Designing a minibinder against POP5

A phenylalanine sits on a helix of POP5, with leucines and a methionine nearby and arginines and a lysine along the same stretch. Its ring offers a binder a greasy surface in charged surroundings. The target is the ribonuclease P/MRP protein subunit POP5 from Neoptera, possibly a single domain of it, and the binder is a three-helix protein of 64 residues.

Target sequence: MVRFKYRYFTVQMSLQVKKLSLFEPFYIKQESITTALRNKIKELHGDYGVAAVEFGLQVKYCNPHTQIILVRAQHGAHRYVASALPFVKLIEDHPVTLKTLYTGTSLRHCFLFLMRYQKFHLKKIWHLLQEEQKKLMESAFLNVKLDKLTEKMK

Starting binder: HSEEEEARELMREAVKELKAKLERMTADGSDRGKNRAFDLLMLFAMEYEKIITDEQIDELLEVF

Backbone model:
């Protein structure tokens, strides 16, 4: 029998040369993040390490405002990712530091962590991006029912 | 009480509709669609954190 399990790394990326405000997005390709990780894993662990992570390593989420990254790896092989994360110093020619905030066994555990960790940021973005997000909610049946739900909870 | 029950029923309906929307947003498999859907789910869960259940969050996360 094969048990298929993942491990998830919630990672804060910090730019070493440039300070960003909460309202100033910084876009990095998610492929560049996985490439940087694979390259570092090859440097530290050789071709065995790269092969071990090849099919499981994926960036599941990247927030351009908070620089929070969610990285998935297969159980077992995730140890190569864990060892490499502190040594990644350059992504797309930008000097960076990666700090693991949380390691979870499920997407839900990381989602709940992120929800609380980014709570203040997400609420600020809601006000700043309200028209775009409001259109997403208004285009769905949800807005009528959600307005009624919000009224009952106040 | 009945107000709490009504809120829970409305939430069950909202979760169903939100799940369908998240599925549409992620259908093309793009990173942009997935990231926007994930953010929408987090905003929704934060807005209704007193009503939404862990089981409902799990159901919505099946999309990802």

All structures and outcomes here are computed, so every statement about binding is a prediction from a modelled interface, never a measurement. Each design edits the best binder so far, called the template. The phenylalanine is the target's F111.

The first design makes the edit I57→E on the binder's third helix, where the isoleucine rests against F111. The result is probably a much worse binder. The glutamate reaches the target's M115 and forms a salt bridge with its K119, but leaves F111. The new charge pair apparently cannot pay for the lost hydrophobic contact.

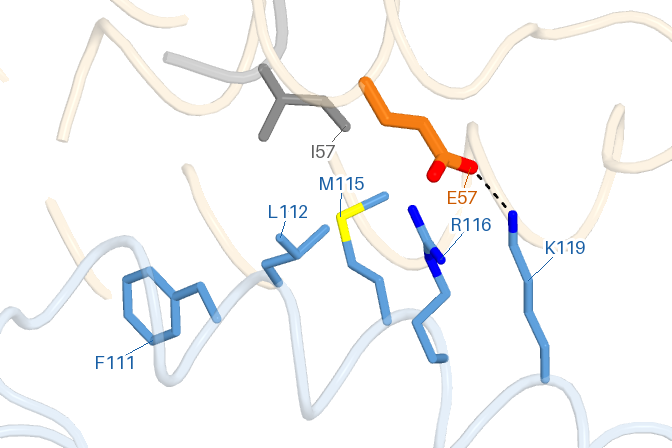
I57→E near the target's F111, M115 and K119, with the old side chain in gray, the new one in orange and target residues in blue. Each close-up shows one of several predicted models, with close polar atoms joined by dashes; the text counts only contacts that most of the models share.

Next come D39→E and L41→F on the second helix. The aspartate hydrogen-bonds to the target's Y61, and the leucine touches F111. Predicted affinity falls far below the template's, and the model cannot place the binder reliably. Both side chains grow, so crowding is plausible, though either could be responsible.

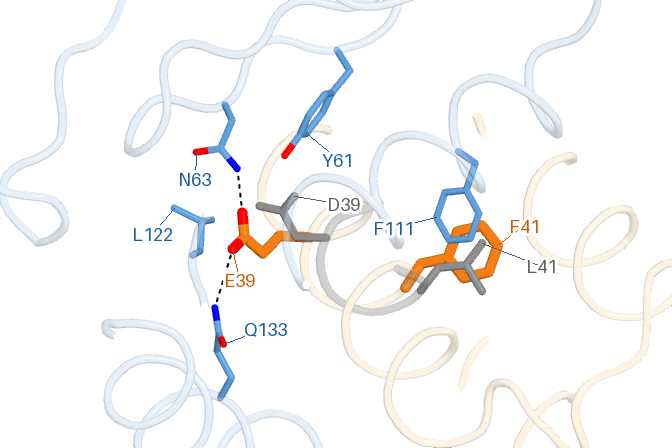
D39→E and L41→F with the target's Y61, N63 and F111.

Another design combines L18→D, L40→F, K50→I and I57→V. L40 and I57 lie against the target's M137 and F111, K50 grazes its M153, and L18 has no lasting contact. The predicted outcome is a large loss of binding. No dependable pose emerges, so the contacts cannot identify a cause.

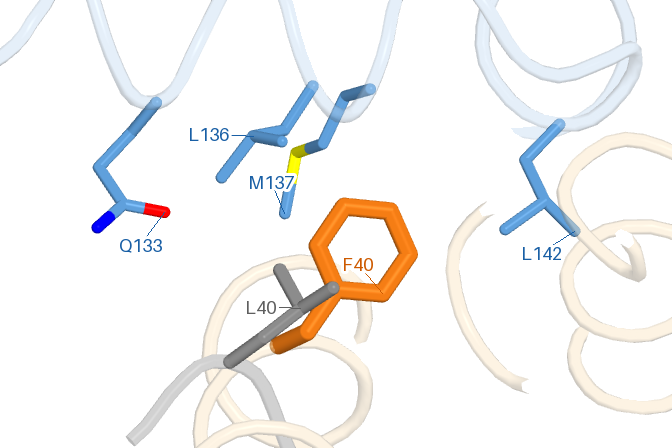
L40→F laid onto the template's pose, near the target's Q133, L136 and M137.

E6→W and L61→W replace a glutamate paired with the target's K152 and a leucine nestled against its L107, R108 and F111. This is probably a neutral change, and the template stays. W6 only brushes K152, while W61 keeps all three partners. Position 61 seems to have room for a large ring, although the two effects could cancel.

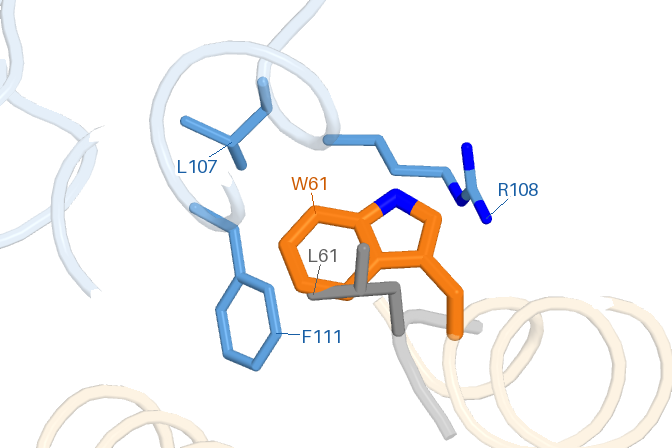
L61→W with the target's L107, R108 and F111.

F38→L edits a second-helix ring that touches the target's Y61, L70 and F111. Affinity is predicted to decrease relative to the template. The leucine keeps only Y61, suggesting that it is too small to span this hydrophobic patch.

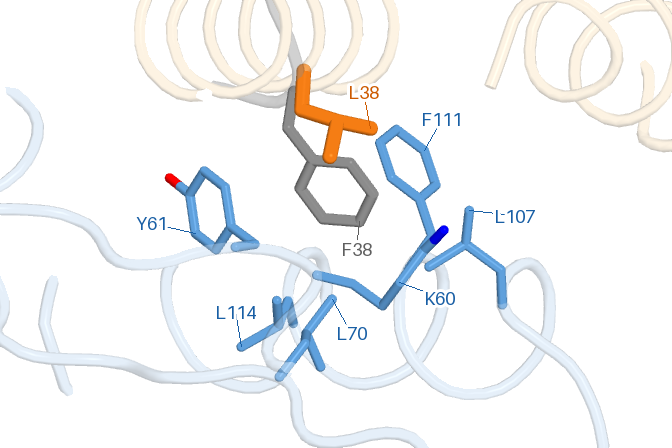
F38→L with the target's Y61, L70 and F111.

The next design brings E17→I, L41→P, A45→E and K50→P. L41 and A45 both meet F111, and A45 also meets the target's M115, while E17 and K50 make little contact. The computed outcome is a large loss of binding, with no trustworthy pose. A proline within a helix and a charge facing a greasy surface are both reasonable suspects.

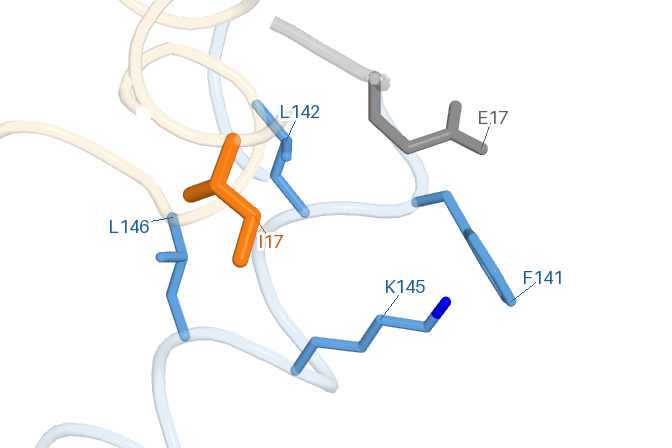
E17→I laid onto the template's pose, near the target's F141, L142 and K145.

F38→H puts a different ring in the position that contacts the target's Y61, L70 and F111. This is probably a far worse binder, and the model finds no convincing placement. Together with the leucine result, it suggests that the patch needs both bulk and hydrophobicity, which the smaller, polar histidine lacks.

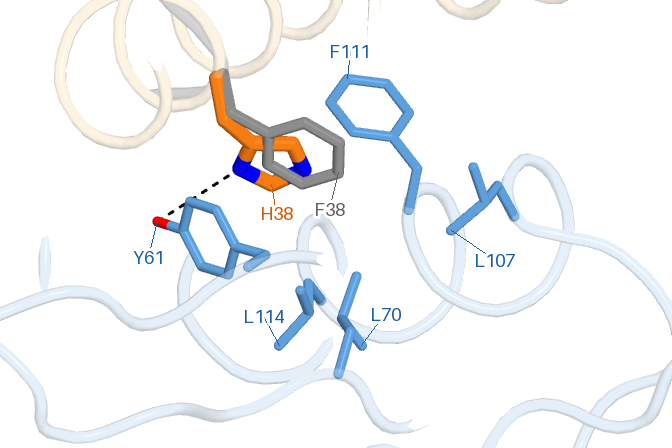
F38→H with the target's Y61, L70 and F111.

K21→E and N35→S come together. The first-helix lysine skims the target's S139 and A140, while the asparagine touches its Y61 and hydrogen-bonds to its Q30 and the backbone of C62. Predicted affinity increases, and this design becomes the template. E21 now lies against the target's L136, though close to the like charge of E132. S35 keeps only the C62 bond, and the binder's D31 gains one to the target's Q30 backbone. These mixed changes do not clearly explain the gain.

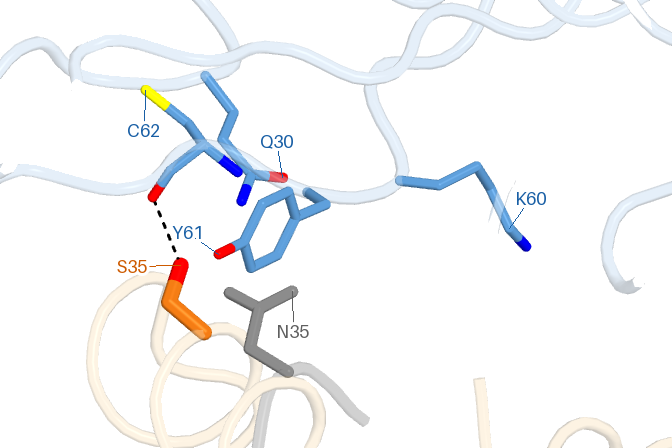
N35→S with the target's Q30, Y61 and C62.

A45→V enlarges a second-helix residue that touches only F111 in this template. The predicted outcome is a gain in binding, and the edit is carried forward. The valine contacts both F111 and the target's M115, so its two extra methyl groups probably fill spare space between the helices.

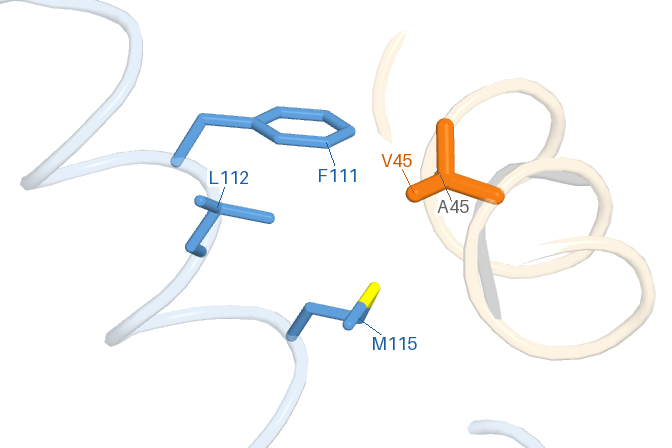
A45→V with the target's F111, L112 and M115.

D31→T and M42→L alter the aspartate bonded to the target's Q30 backbone and a methionine that reaches its Y61, F111, L114, M115 and L122. The pair probably makes a much worse binder. T31 still hydrogen-bonds to Q30, but L42 loses Y61 and L122. Methionine's flexible reach may matter, although the edits are not separated.

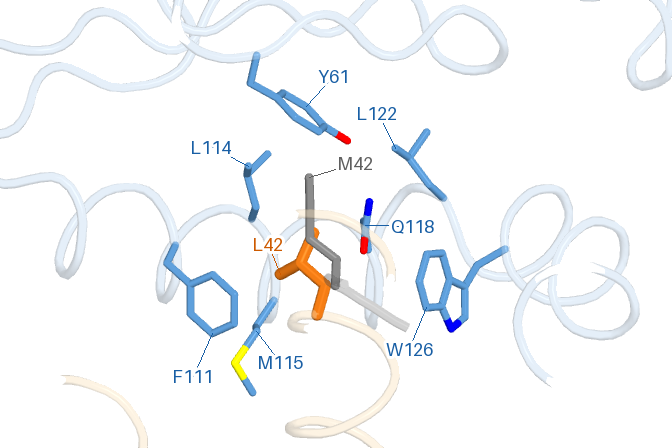
M42→L with the target's Y61, F111, L114, M115 and L122.

L18→N and E47→H change a leucine that just brushes the target's L136 and a glutamate with no regular partner. Modelled affinity drops far below the template's, and the pose is uncertain. The contacts do not explain this, but L18 may help hold the binder's own helices together.

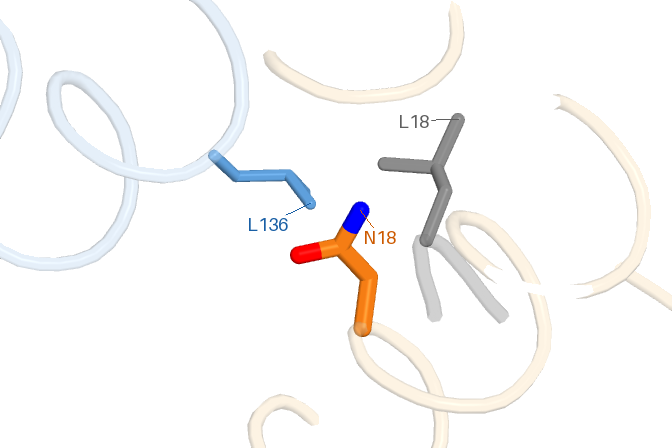
L18→N laid onto the template's pose, beside the target's L136.

The following design has E3→A, E17→L, M25→S and V45→I. On the target, E3 pairs with K152, E17 grazes L136, M25 touches Q133, and V45 meets F111 and M115. The expected outcome is a large loss of binding. L17 finds the target's F141 and I45 keeps both partners, but the K152 salt bridge and Q133 contact go. The binder's I57 also leaves F111, perhaps displaced by the larger I45.

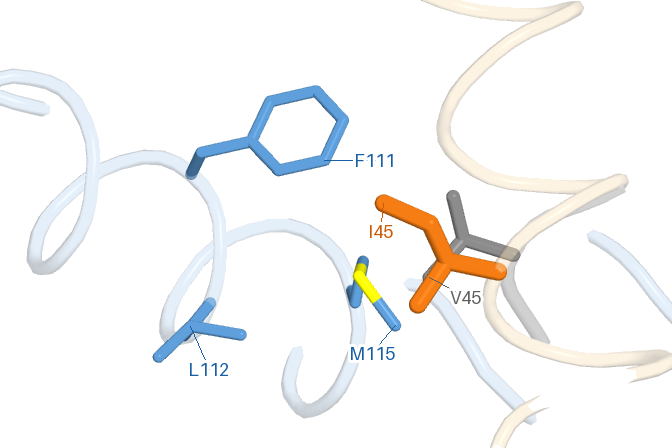
V45→I with the target's F111, L112 and M115.

E4→Q and D58→P replace a glutamate with no stable contact and a third-helix aspartate that forms a salt bridge with the target's R108. This is probably a far worse binder, and it has no reliable pose. Proline is the likelier cause, since it removes the charge and disrupts helical hydrogen bonding.

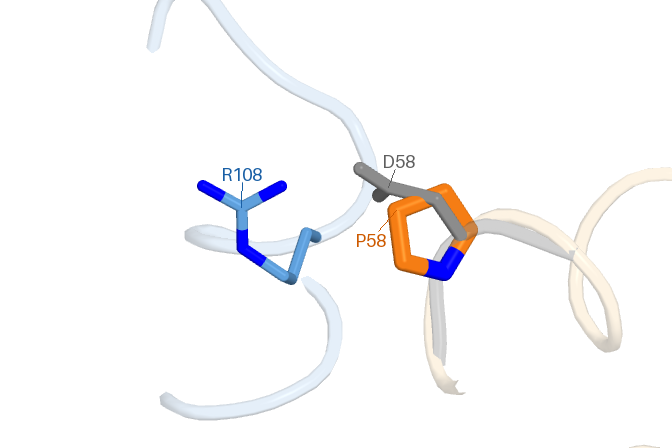
D58→P laid onto the template's pose, beside the target's R108.

R24→W, K34→I, Y48→F and E49→S follow. R24 and K34 lightly touch the target's E132 and Q30, Y48 bonds to its N143 and rests on its L146, and E49 pairs with its R116. Predicted affinity decreases sharply. I34 reaches F111 and F48 adds the target's L149 and T150, but W24 and S49 have no lasting partners and the binder shifts. The added packing may not offset the lost polar anchors.

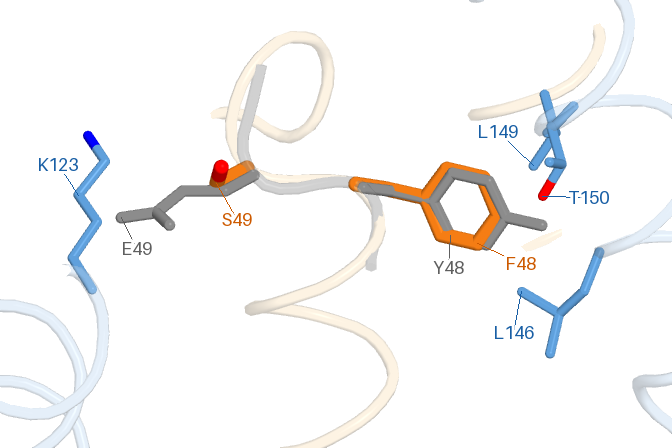
Y48→F and E49→S near the target's L146, L149 and T150, with the old binder laid onto the new pose.

A7→L, S35→N, R36→L and L41→A are made together. A7 skims the target's L146 and L149, S35 bonds to its C62 backbone, R36 has no steady partner, and L41 touches F111. The predicted outcome is a gain in binding, making this the template. L7 and L36 settle against the target's L149 and L128, the restored N35 bonds to both Q30 and C62, and A41 still meets F111. Broader hydrophobic contact may help, but no single edit can take the credit.

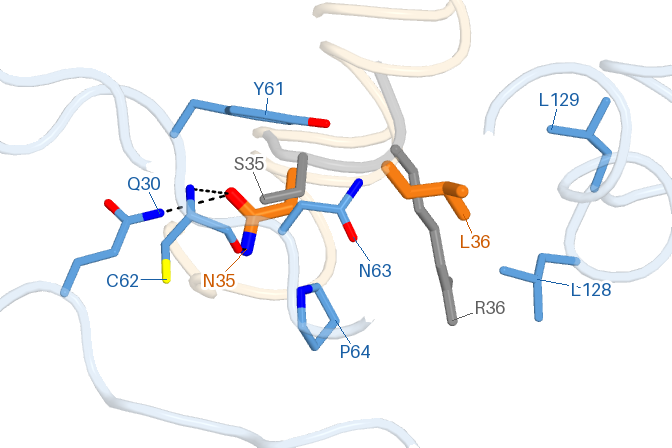
S35→N and R36→L with the target's Q30, C62 and L128.

L61→F edits the leucine lying against the target's L107, R108 and F111. It probably gives a much worse binder. The ring loses R108, and the binder's distant E21 and M25 lose the target's Q133. Tryptophan was tolerated here alongside another edit in an earlier template, so shape or context seems more important than size alone.

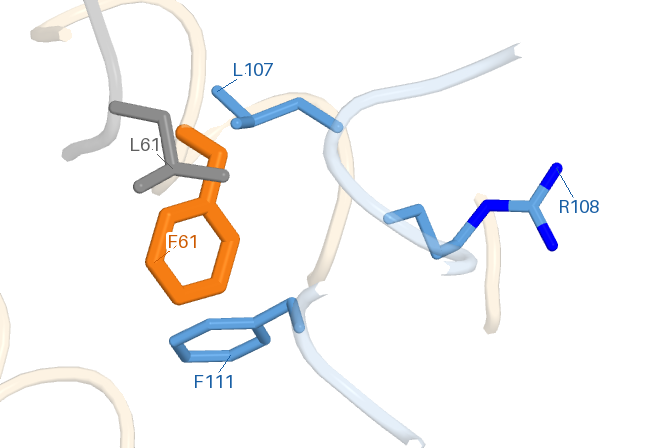
L61→F with the target's L107, R108 and F111.

The best design overall carries A7→L, K21→E, R36→L, L41→A and A45→V, with N35 back in place. It is predicted to bind far better than the start, and its modelled interface is confident.

Final binder: HSEEEELRELMREAVKELKAELERMTADGSDRGKNLAFDLAMLFVMEYEKIITDEQIDELLEVF

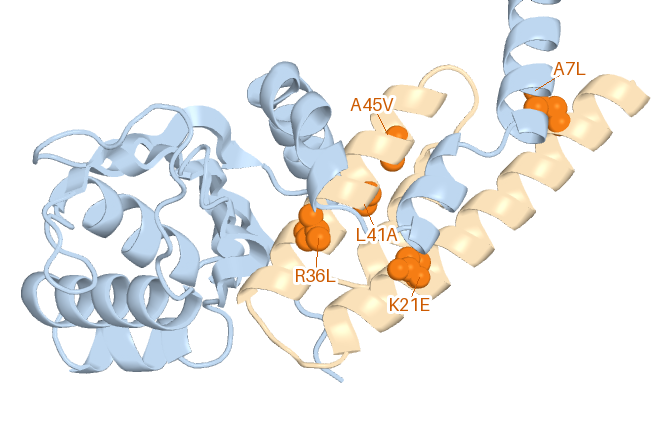
The final complex, with the target in pale blue, the binder in pale orange and side chains that differ from the start as orange spheres.

The predictions favor a hydrophobic cluster around the target's F111 and M115. On the binder, that means phenylalanine at 38, valine at 45, isoleucine at 57 and leucine at 61. With less direct support, it also means methionine at 42, alanine at 41, and leucines at 7 and 36 to extend the contact.

Around this cluster, the favored design uses the binder's N35 and D39 to hydrogen-bond to the target's Q30, C62 and Y61. Its E3, E49 and D58 pair with the target's K152, R116 and R108. The predictions argue against a smaller or polar residue at 38, a negative charge at 57, phenylalanine at 61 and, more tentatively, prolines within the helices.